Interviewer: The target is antibiotic biosynthesis monooxygenase from Novosphingobium sp.

Target sequence: MAEKENWGLLGRMVAKPGKRDELIAALQESSRDVPGKLVYLIQLEQDDPDAFWINEVWADKASYDACLTMPQVGRGMEAIQSLVAGMEHRTETVPLGDFD

Starting binder: MKSFEFRLAPGVTITVNEEIFEEVARVYEKATGERVSSDGLSAEEFEKQFVGVMFVLHRRLPSKDWRELKEALREAQ

This is the structural model for those sequences.
Amino acid sequence: MAEKENWGLLGRMVAKPGKRDELIAALQESSRDVPGKLVYLIQLEQDDPDAFWINEVWADKASYDACLTMPQVGRGMEAIQSLVAGMEHRTETVPLGDFD
Amino acid sequence: MKSFEFRLAPGVTITVNEEIFEEVARVYEKATGERVSSDGLSAEEFEKQFVGVMFVLHRRLPSKDWRELKEALREAQ
Repeated sequence: MAEKENWGLLGRMVAKPGKRDELIAALQESSRDVPGKLVYLIQLEQDDPDAFWINEVWADKASYDACLTMPQVGRGMEAIQSLVAGMEHRTETVPLGDFD
Repeated sequence: MKSFEFRLAPGVTITVNEEIFEEVARVYEKATGERVSSDGLSAEEFEKQFVGVMFVLHRRLPSKDWRELKEALREAQ
């Protein structure tokens, strides 16, 4: 458990009305093949059609920090600029489990 | 005057104007070393720039600092 030093991040995003699917697709495209990202789970809100949660698990915090400067992450940030209506929650976590 | 609405929490929406943008820009510069400005931006560019900056901050700020930023933006309303 503790010896893996896996690092997690849980956030909530809100898309502009009718744009949730497009926003999610852009986020998934920008997250492909990122070193050290073990889990990228998107969970849709049942009660808010524009909201969703992104639950991420990383090999370690350093892998996460390194991804922040990747060009494809920067391109993904530009793609989402017209689609987002809100960013509401950010919590760093200690993920438990067997990640593959 | 450029402005748009941005959601910070369920039931909590702020109006983003140039004053709010400048507050976020100051936080962004401290976090990244990069300067951003709303000068000369169209309304569409202003919104896109703000969203991009907030996305970077959402990714880079520790959660405590993210909460403090959100509180400061609410108080600036």

All structures here, and all judgments of whether binding rises, falls or holds, are computed rather than measured.

If we make F6E in the binder, do we lose affinity?

Designer: Yes, predicted affinity falls. Phe6, on the binder's first strand, lies against the target's Ala85, Gly86 and Met87, which glutamate hardly reaches. The binder's Arg7 also loses its backbone hydrogen bond to Met87, and its Met54 stops packing there. A charged side chain is probably a poor cover for this nonpolar patch.

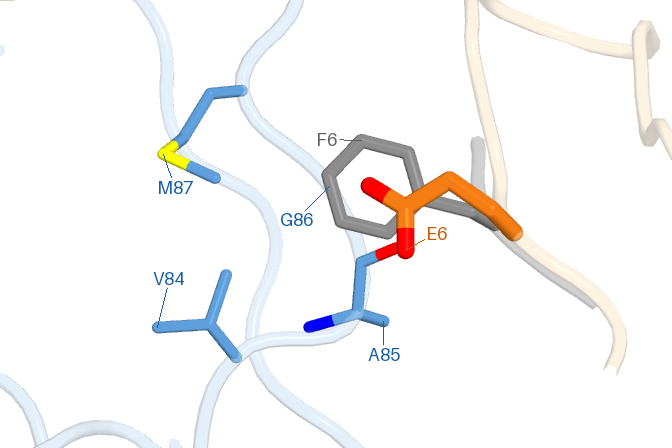
F6E beside target Ala85, Gly86 and Met87, with the old side chain gray, the new one orange and target residues blue. Dashes in these pictures mark polar contacts in a single prediction; the text goes by what most predictions agree on, which may be fewer bonds.

Interviewer: How does H58Y affect binding strength?

Designer: Predicted binding strength increases. His58, in the binder's second helix, packs against the target's Met87 and Arg90 and hydrogen-bonds to the backbone of His89. Tyrosine gives up the Met87 and His89 contacts but keeps the packing and backbone bond with Arg90. Elsewhere, the binder's Pro10 settles against target Glu88. The larger ring may fit this site better, though the contacts don't clearly explain the gain. This mutant becomes the running best.

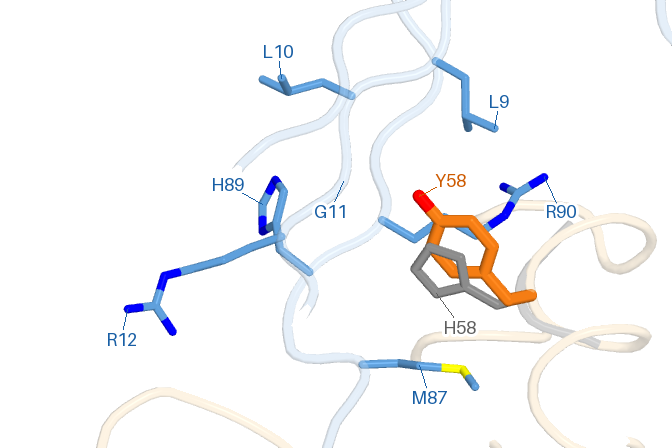
H58Y with target Leu9, Gly11, Met87, His89 and Arg90.

Interviewer: Would the F55V mutant be a stronger or a weaker candidate?

Designer: Weaker, the prediction suggests. Phe55 reaches from the same helix into a hydrophobic pocket formed by the target's Met13, Leu27, Met77, Ile80 and Met87. Valine no longer reaches Met13 or Leu27, so it probably leaves the pocket underfilled despite being nonpolar.

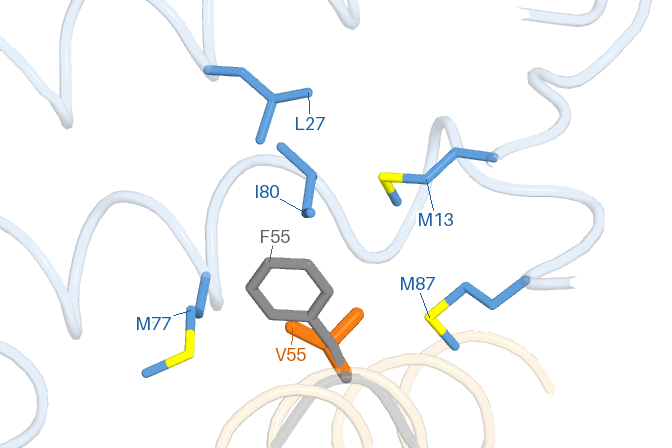
F55V among target Met13, Leu27, Met77, Ile80 and Met87.

Interviewer: Is F6N an upgrade?

Designer: No, a predicted downgrade. Asparagine only grazes the target's Ala85, giving up the ring's packing across Ala85, Gly86 and Met87. The binder's Arg7 and Met54 again lose their contacts with Met87. Since asparagine is neutral, charge alone is unlikely to explain the glutamate result; both lack a broad nonpolar face.

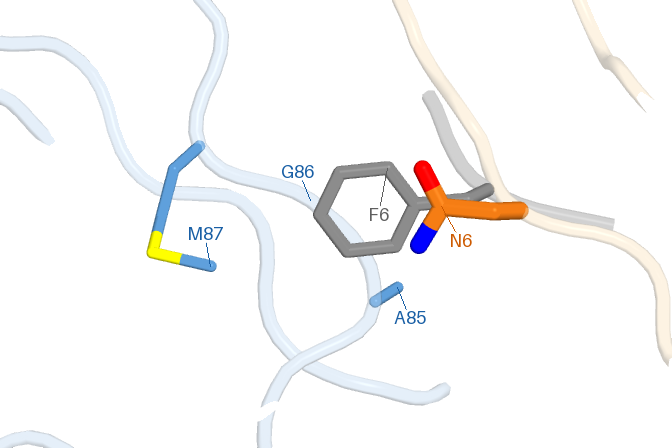
F6N beside target Ala85, Gly86 and Met87.

Interviewer: Does V56W cost us affinity?

Designer: No, we are predicted to gain it. In the binder's second helix, both valine and tryptophan rest on the target's Met77, but the large ring may cover more of that flexible, nonpolar side chain. The binder's Arg60 also comes to pack on target Leu68. The gain comes even though its Arg59 loses a salt bridge to target Glu56 and packing against Tyr64. The running best now carries H58Y and V56W.

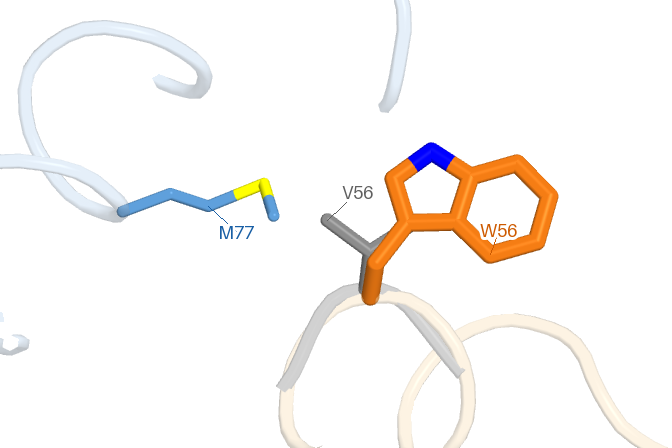
V56W beside target Met77.

Interviewer: What impact does K48R have on binding?

Designer: Predicted binding strength is essentially unaffected. Lysine and arginine both lie against the target's Gln81 from the binder's second helix. Either long, positive side chain seems to serve, and Lys48 stays.

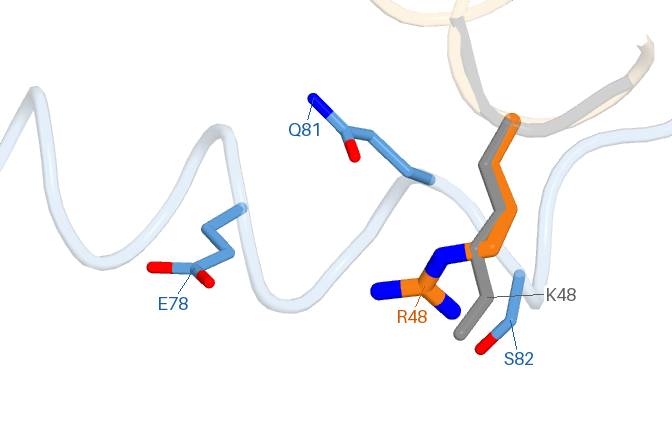
K48R near target Glu78, Gln81 and Ser82.

Interviewer: Is the P62K mutant stronger or weaker?

Designer: Weaker, according to the prediction. Pro62 sits in the loop before the binder's third helix and only brushes the target's Arg90 and Glu92, as does lysine. The binder's Arg59 even regains its salt bridge, so the contacts don't explain the loss. Proline's rigidity may help hold the loop in shape.

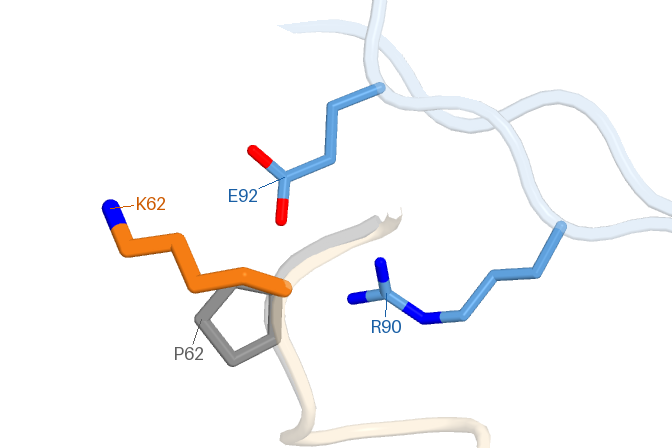
P62K near target Arg90 and Glu92.

Interviewer: Does F6W count as an upgrade?

Designer: No, more of a sidegrade in the prediction. Tryptophan keeps the packing on the target's Ala85, Gly86 and Met87 and extends it to Val84. The binder's Arg7 loses its backbone bond to Met87 here too, so that loss need not be costly by itself. A large, mostly nonpolar ring seems sufficient, and we keep Phe6.

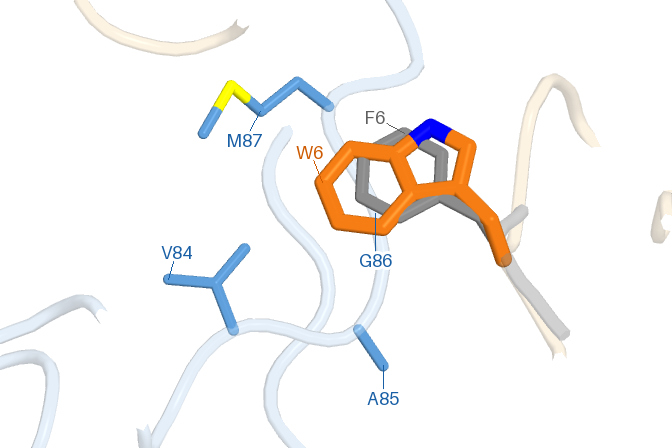
F6W beside target Val84, Ala85, Gly86 and Met87.

Interviewer: If we make G52S, do we lose affinity?

Designer: No, predicted affinity is kept. Gly52, in the binder's second helix, has little contact with the target's Met77 and Gln81. Serine packs against Met77 and hydrogen-bonds to Gln81, but perhaps that bond merely replaces one with water. The replacement is not carried forward.

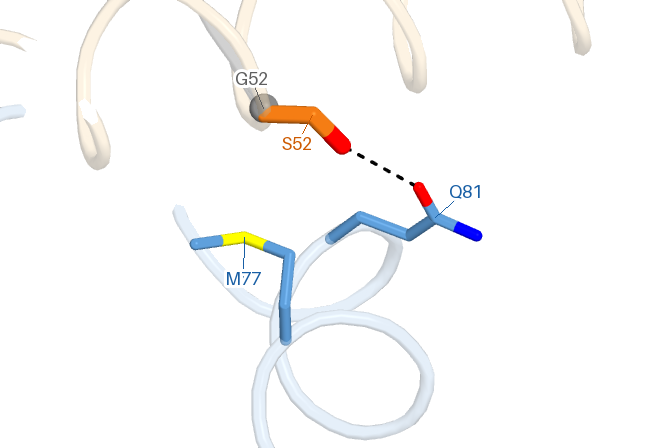
G52S beside target Met77 and Gln81.

Interviewer: What does R60Y do to binding strength?

Designer: Predicted binding strength decreases sharply. Arg60, at the end of the binder's second helix, packs on the target's Leu68. Tyrosine does too, but the neighboring Arg59 loses its own contact with Leu68 while gaining polar contacts elsewhere. A rigid ring may suit this spot less than a flexible, charged chain, though the contacts don't account for so large a drop.

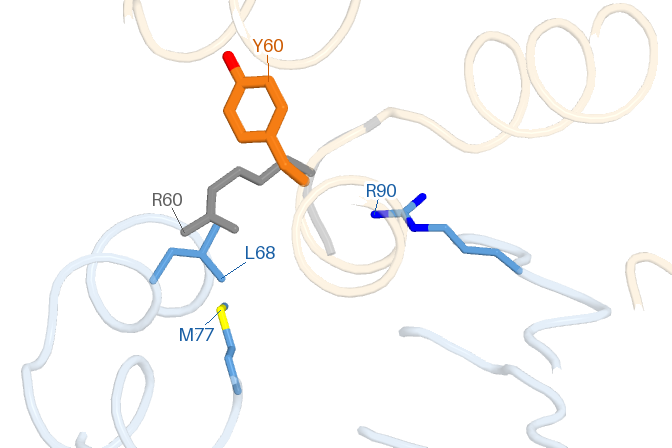
R60Y near target Leu68, Met77 and Arg90.

Interviewer: Would F6Y make a stronger or a weaker candidate?

Designer: Weaker, it seems from the prediction. Tyrosine preserves the packing on the target's Ala85, Gly86 and Met87 and adds a hydrogen bond to the Met87 backbone. However, the binder's Tyr58 loses contact with target Gly11, and its Met54 comes away from Met87. Glutamate and asparagine at position 6 also cost that Met54 contact, while tryptophan spares it, so a polar tip may disturb the packing around Met87.

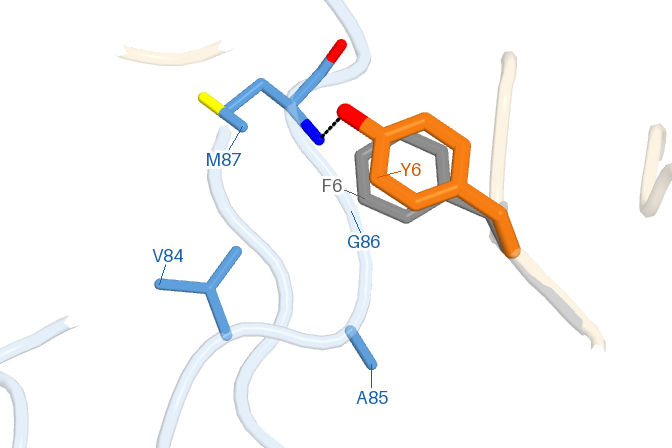
F6Y beside target Val84, Ala85, Gly86 and Met87.

Interviewer: Is R59H an upgrade?

Designer: No, a large predicted downgrade. In the running best, Arg59 in the second helix makes a backbone hydrogen bond with the target's Tyr64 and packs on Leu68. Histidine keeps both, adding another bond to Tyr64 and contact with Met77, while the binder's Tyr58 leaves target Gly11. These changes hardly explain the size of the loss. Arginine's reach and charge may matter, since it pairs with target Glu56 in several other mutants.

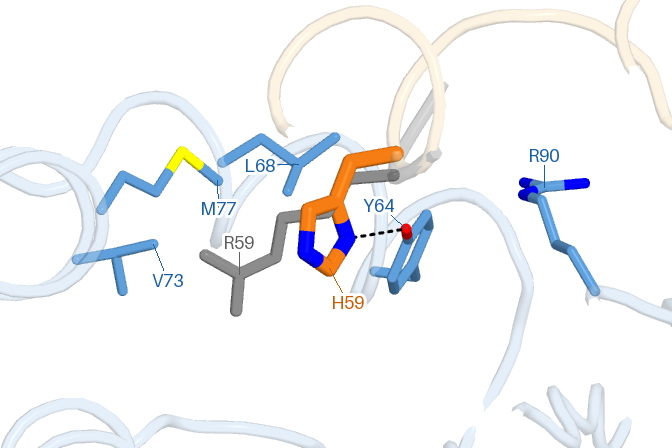
R59H among target Tyr64, Leu68, Val73, Met77 and Arg90.

Interviewer: Do we give up affinity with M54H?

Designer: Yes, modelled affinity falls. Met54, also in the binder's second helix, packs against the target's Met87, and histidine still touches it. A stiffer, polar ring is probably a poorer partner for methionine than a pliable nonpolar chain.

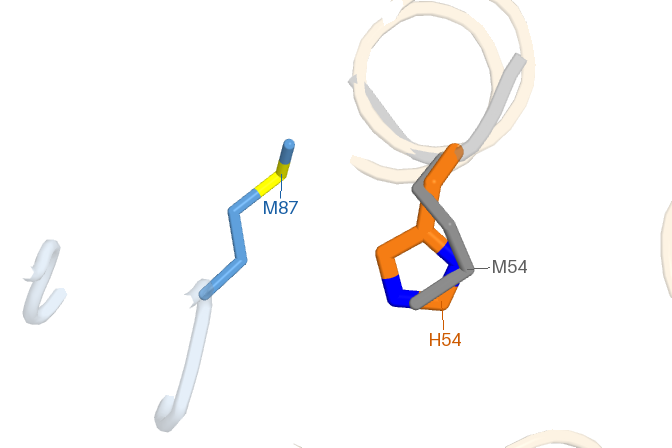
M54H beside target Met87.

Interviewer: How does binding respond to R60L?

Designer: Predicted binding strength decreases, though less than with tyrosine. Leucine makes only glancing contact with the target's Leu68, where arginine packs against it. The binder's Trp56 picks up contact with Leu68, apparently without compensating. Both replacements suggest that this position prefers arginine's length, flexibility or charge to a more hydrophobic side chain.

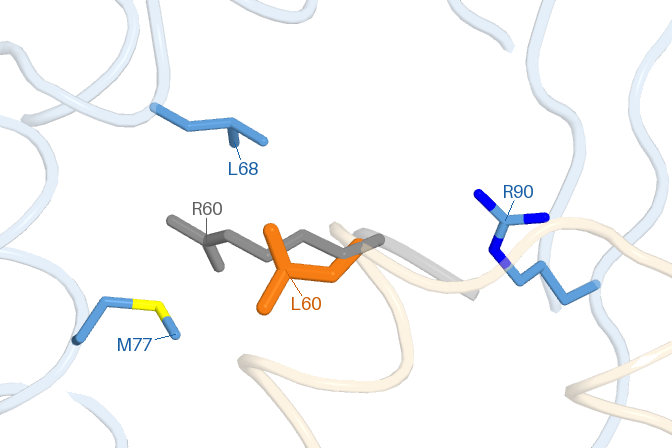
R60L near target Leu68, Met77 and Arg90.

Interviewer: Would the W56L mutant be stronger or weaker?

Designer: Weaker, by the prediction. Leucine still rests on the target's Met77, and the binder's Arg59 recovers its contacts with target Glu56 and Tyr64. Tryptophan nevertheless outperforms both leucine and valine, which suggests that its broad ring is what suits Met77.

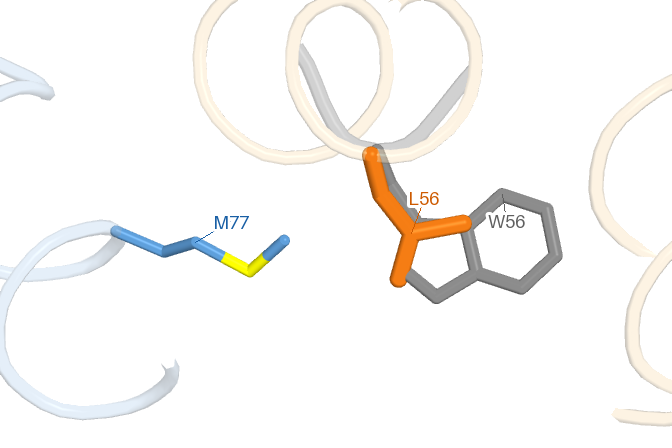
W56L beside target Met77.

Interviewer: Is S63D an upgrade?

Designer: Yes, a predicted upgrade. Ser63, at the start of the binder's third helix, hydrogen-bonds to the backbone of the target's Glu92. Aspartate keeps that bond, packs against Thr91 and Glu92, and forms a salt bridge with Arg90, which probably outweighs the nearby like charge of Glu92. The binder's Arg59 also regains its Glu56 and Tyr64 contacts, but it does so in weaker mutants too. S63D joins the running best.

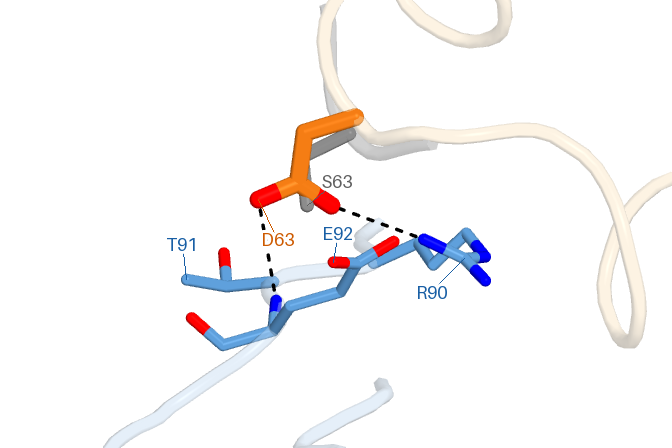
S63D beside target Arg90, Thr91 and Glu92.

Interviewer: If we make R7K, do we lose affinity?

Designer: No, computed affinity holds about level. Arg7, on the binder's first strand, forms salt bridges with the target's Asp48 and Glu88 but sits close to the positive Arg12. Lysine loses both the bridges and that like-charge contact, which may offset each other. It keeps the packing on Val14 and Glu88 and the backbone bonds to Ala85 and Met87. Arg7 stays.

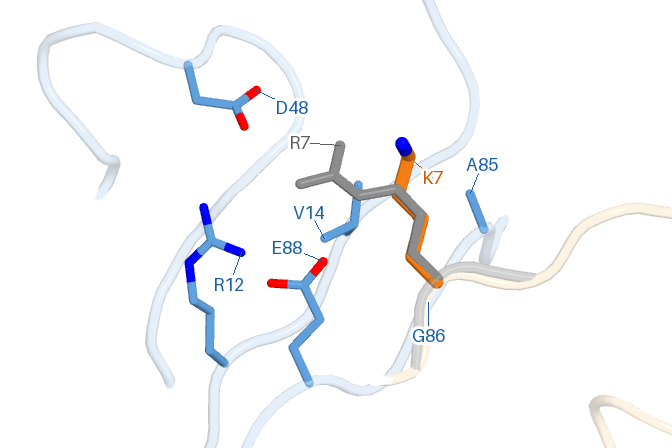
R7K among target Arg12, Val14, Asp48, Ala85 and Glu88.

Interviewer: Which design comes out best overall?

Designer: The one carrying H58Y, V56W and S63D. It is predicted to bind far better than the starting design, and its interface is modelled with confidence.

Final binder: MKSFEFRLAPGVTITVNEEIFEEVARVYEKATGERVSSDGLSAEEFEKQFVGVMFWLYRRLPDKDWRELKEALREAQ

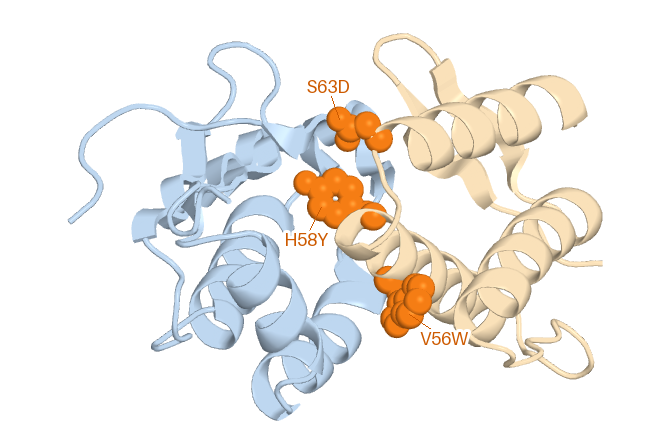
The whole final complex, with the target pale blue, the binder pale orange and side chains that differ from the start as orange spheres.

Interviewer: What does this target want from a binder?

Designer: The predictions favor large nonpolar side chains around the target's methionines. On the binder, that means Phe55 filling the pocket by Met13 and Ile80, Trp56 over Met77, Met54 against Met87, and phenylalanine or tryptophan at position 6. Beside it, arginine or lysine at position 7 pairs its backbone with the target's strand.

Around the target's Arg90, they favor Tyr58 for packing and Asp63 for a complementary charge, with Pro62 in the loop between. They also favor keeping the binder's Arg59, which reaches target Glu56 and Tyr64, and its Arg60, which in the final design both packs on Leu68 and hydrogen-bonds to its backbone. Binder positions 48 and 52 tolerate the modest replacements tried.

The predictions disfavor shrinking positions 55 or 56, adding polar tips at 6 or 54, and above all histidine at 59 or tyrosine at 60. An extra hydrogen bond does not by itself improve predicted binding; the side chain also has to suit the surface around it.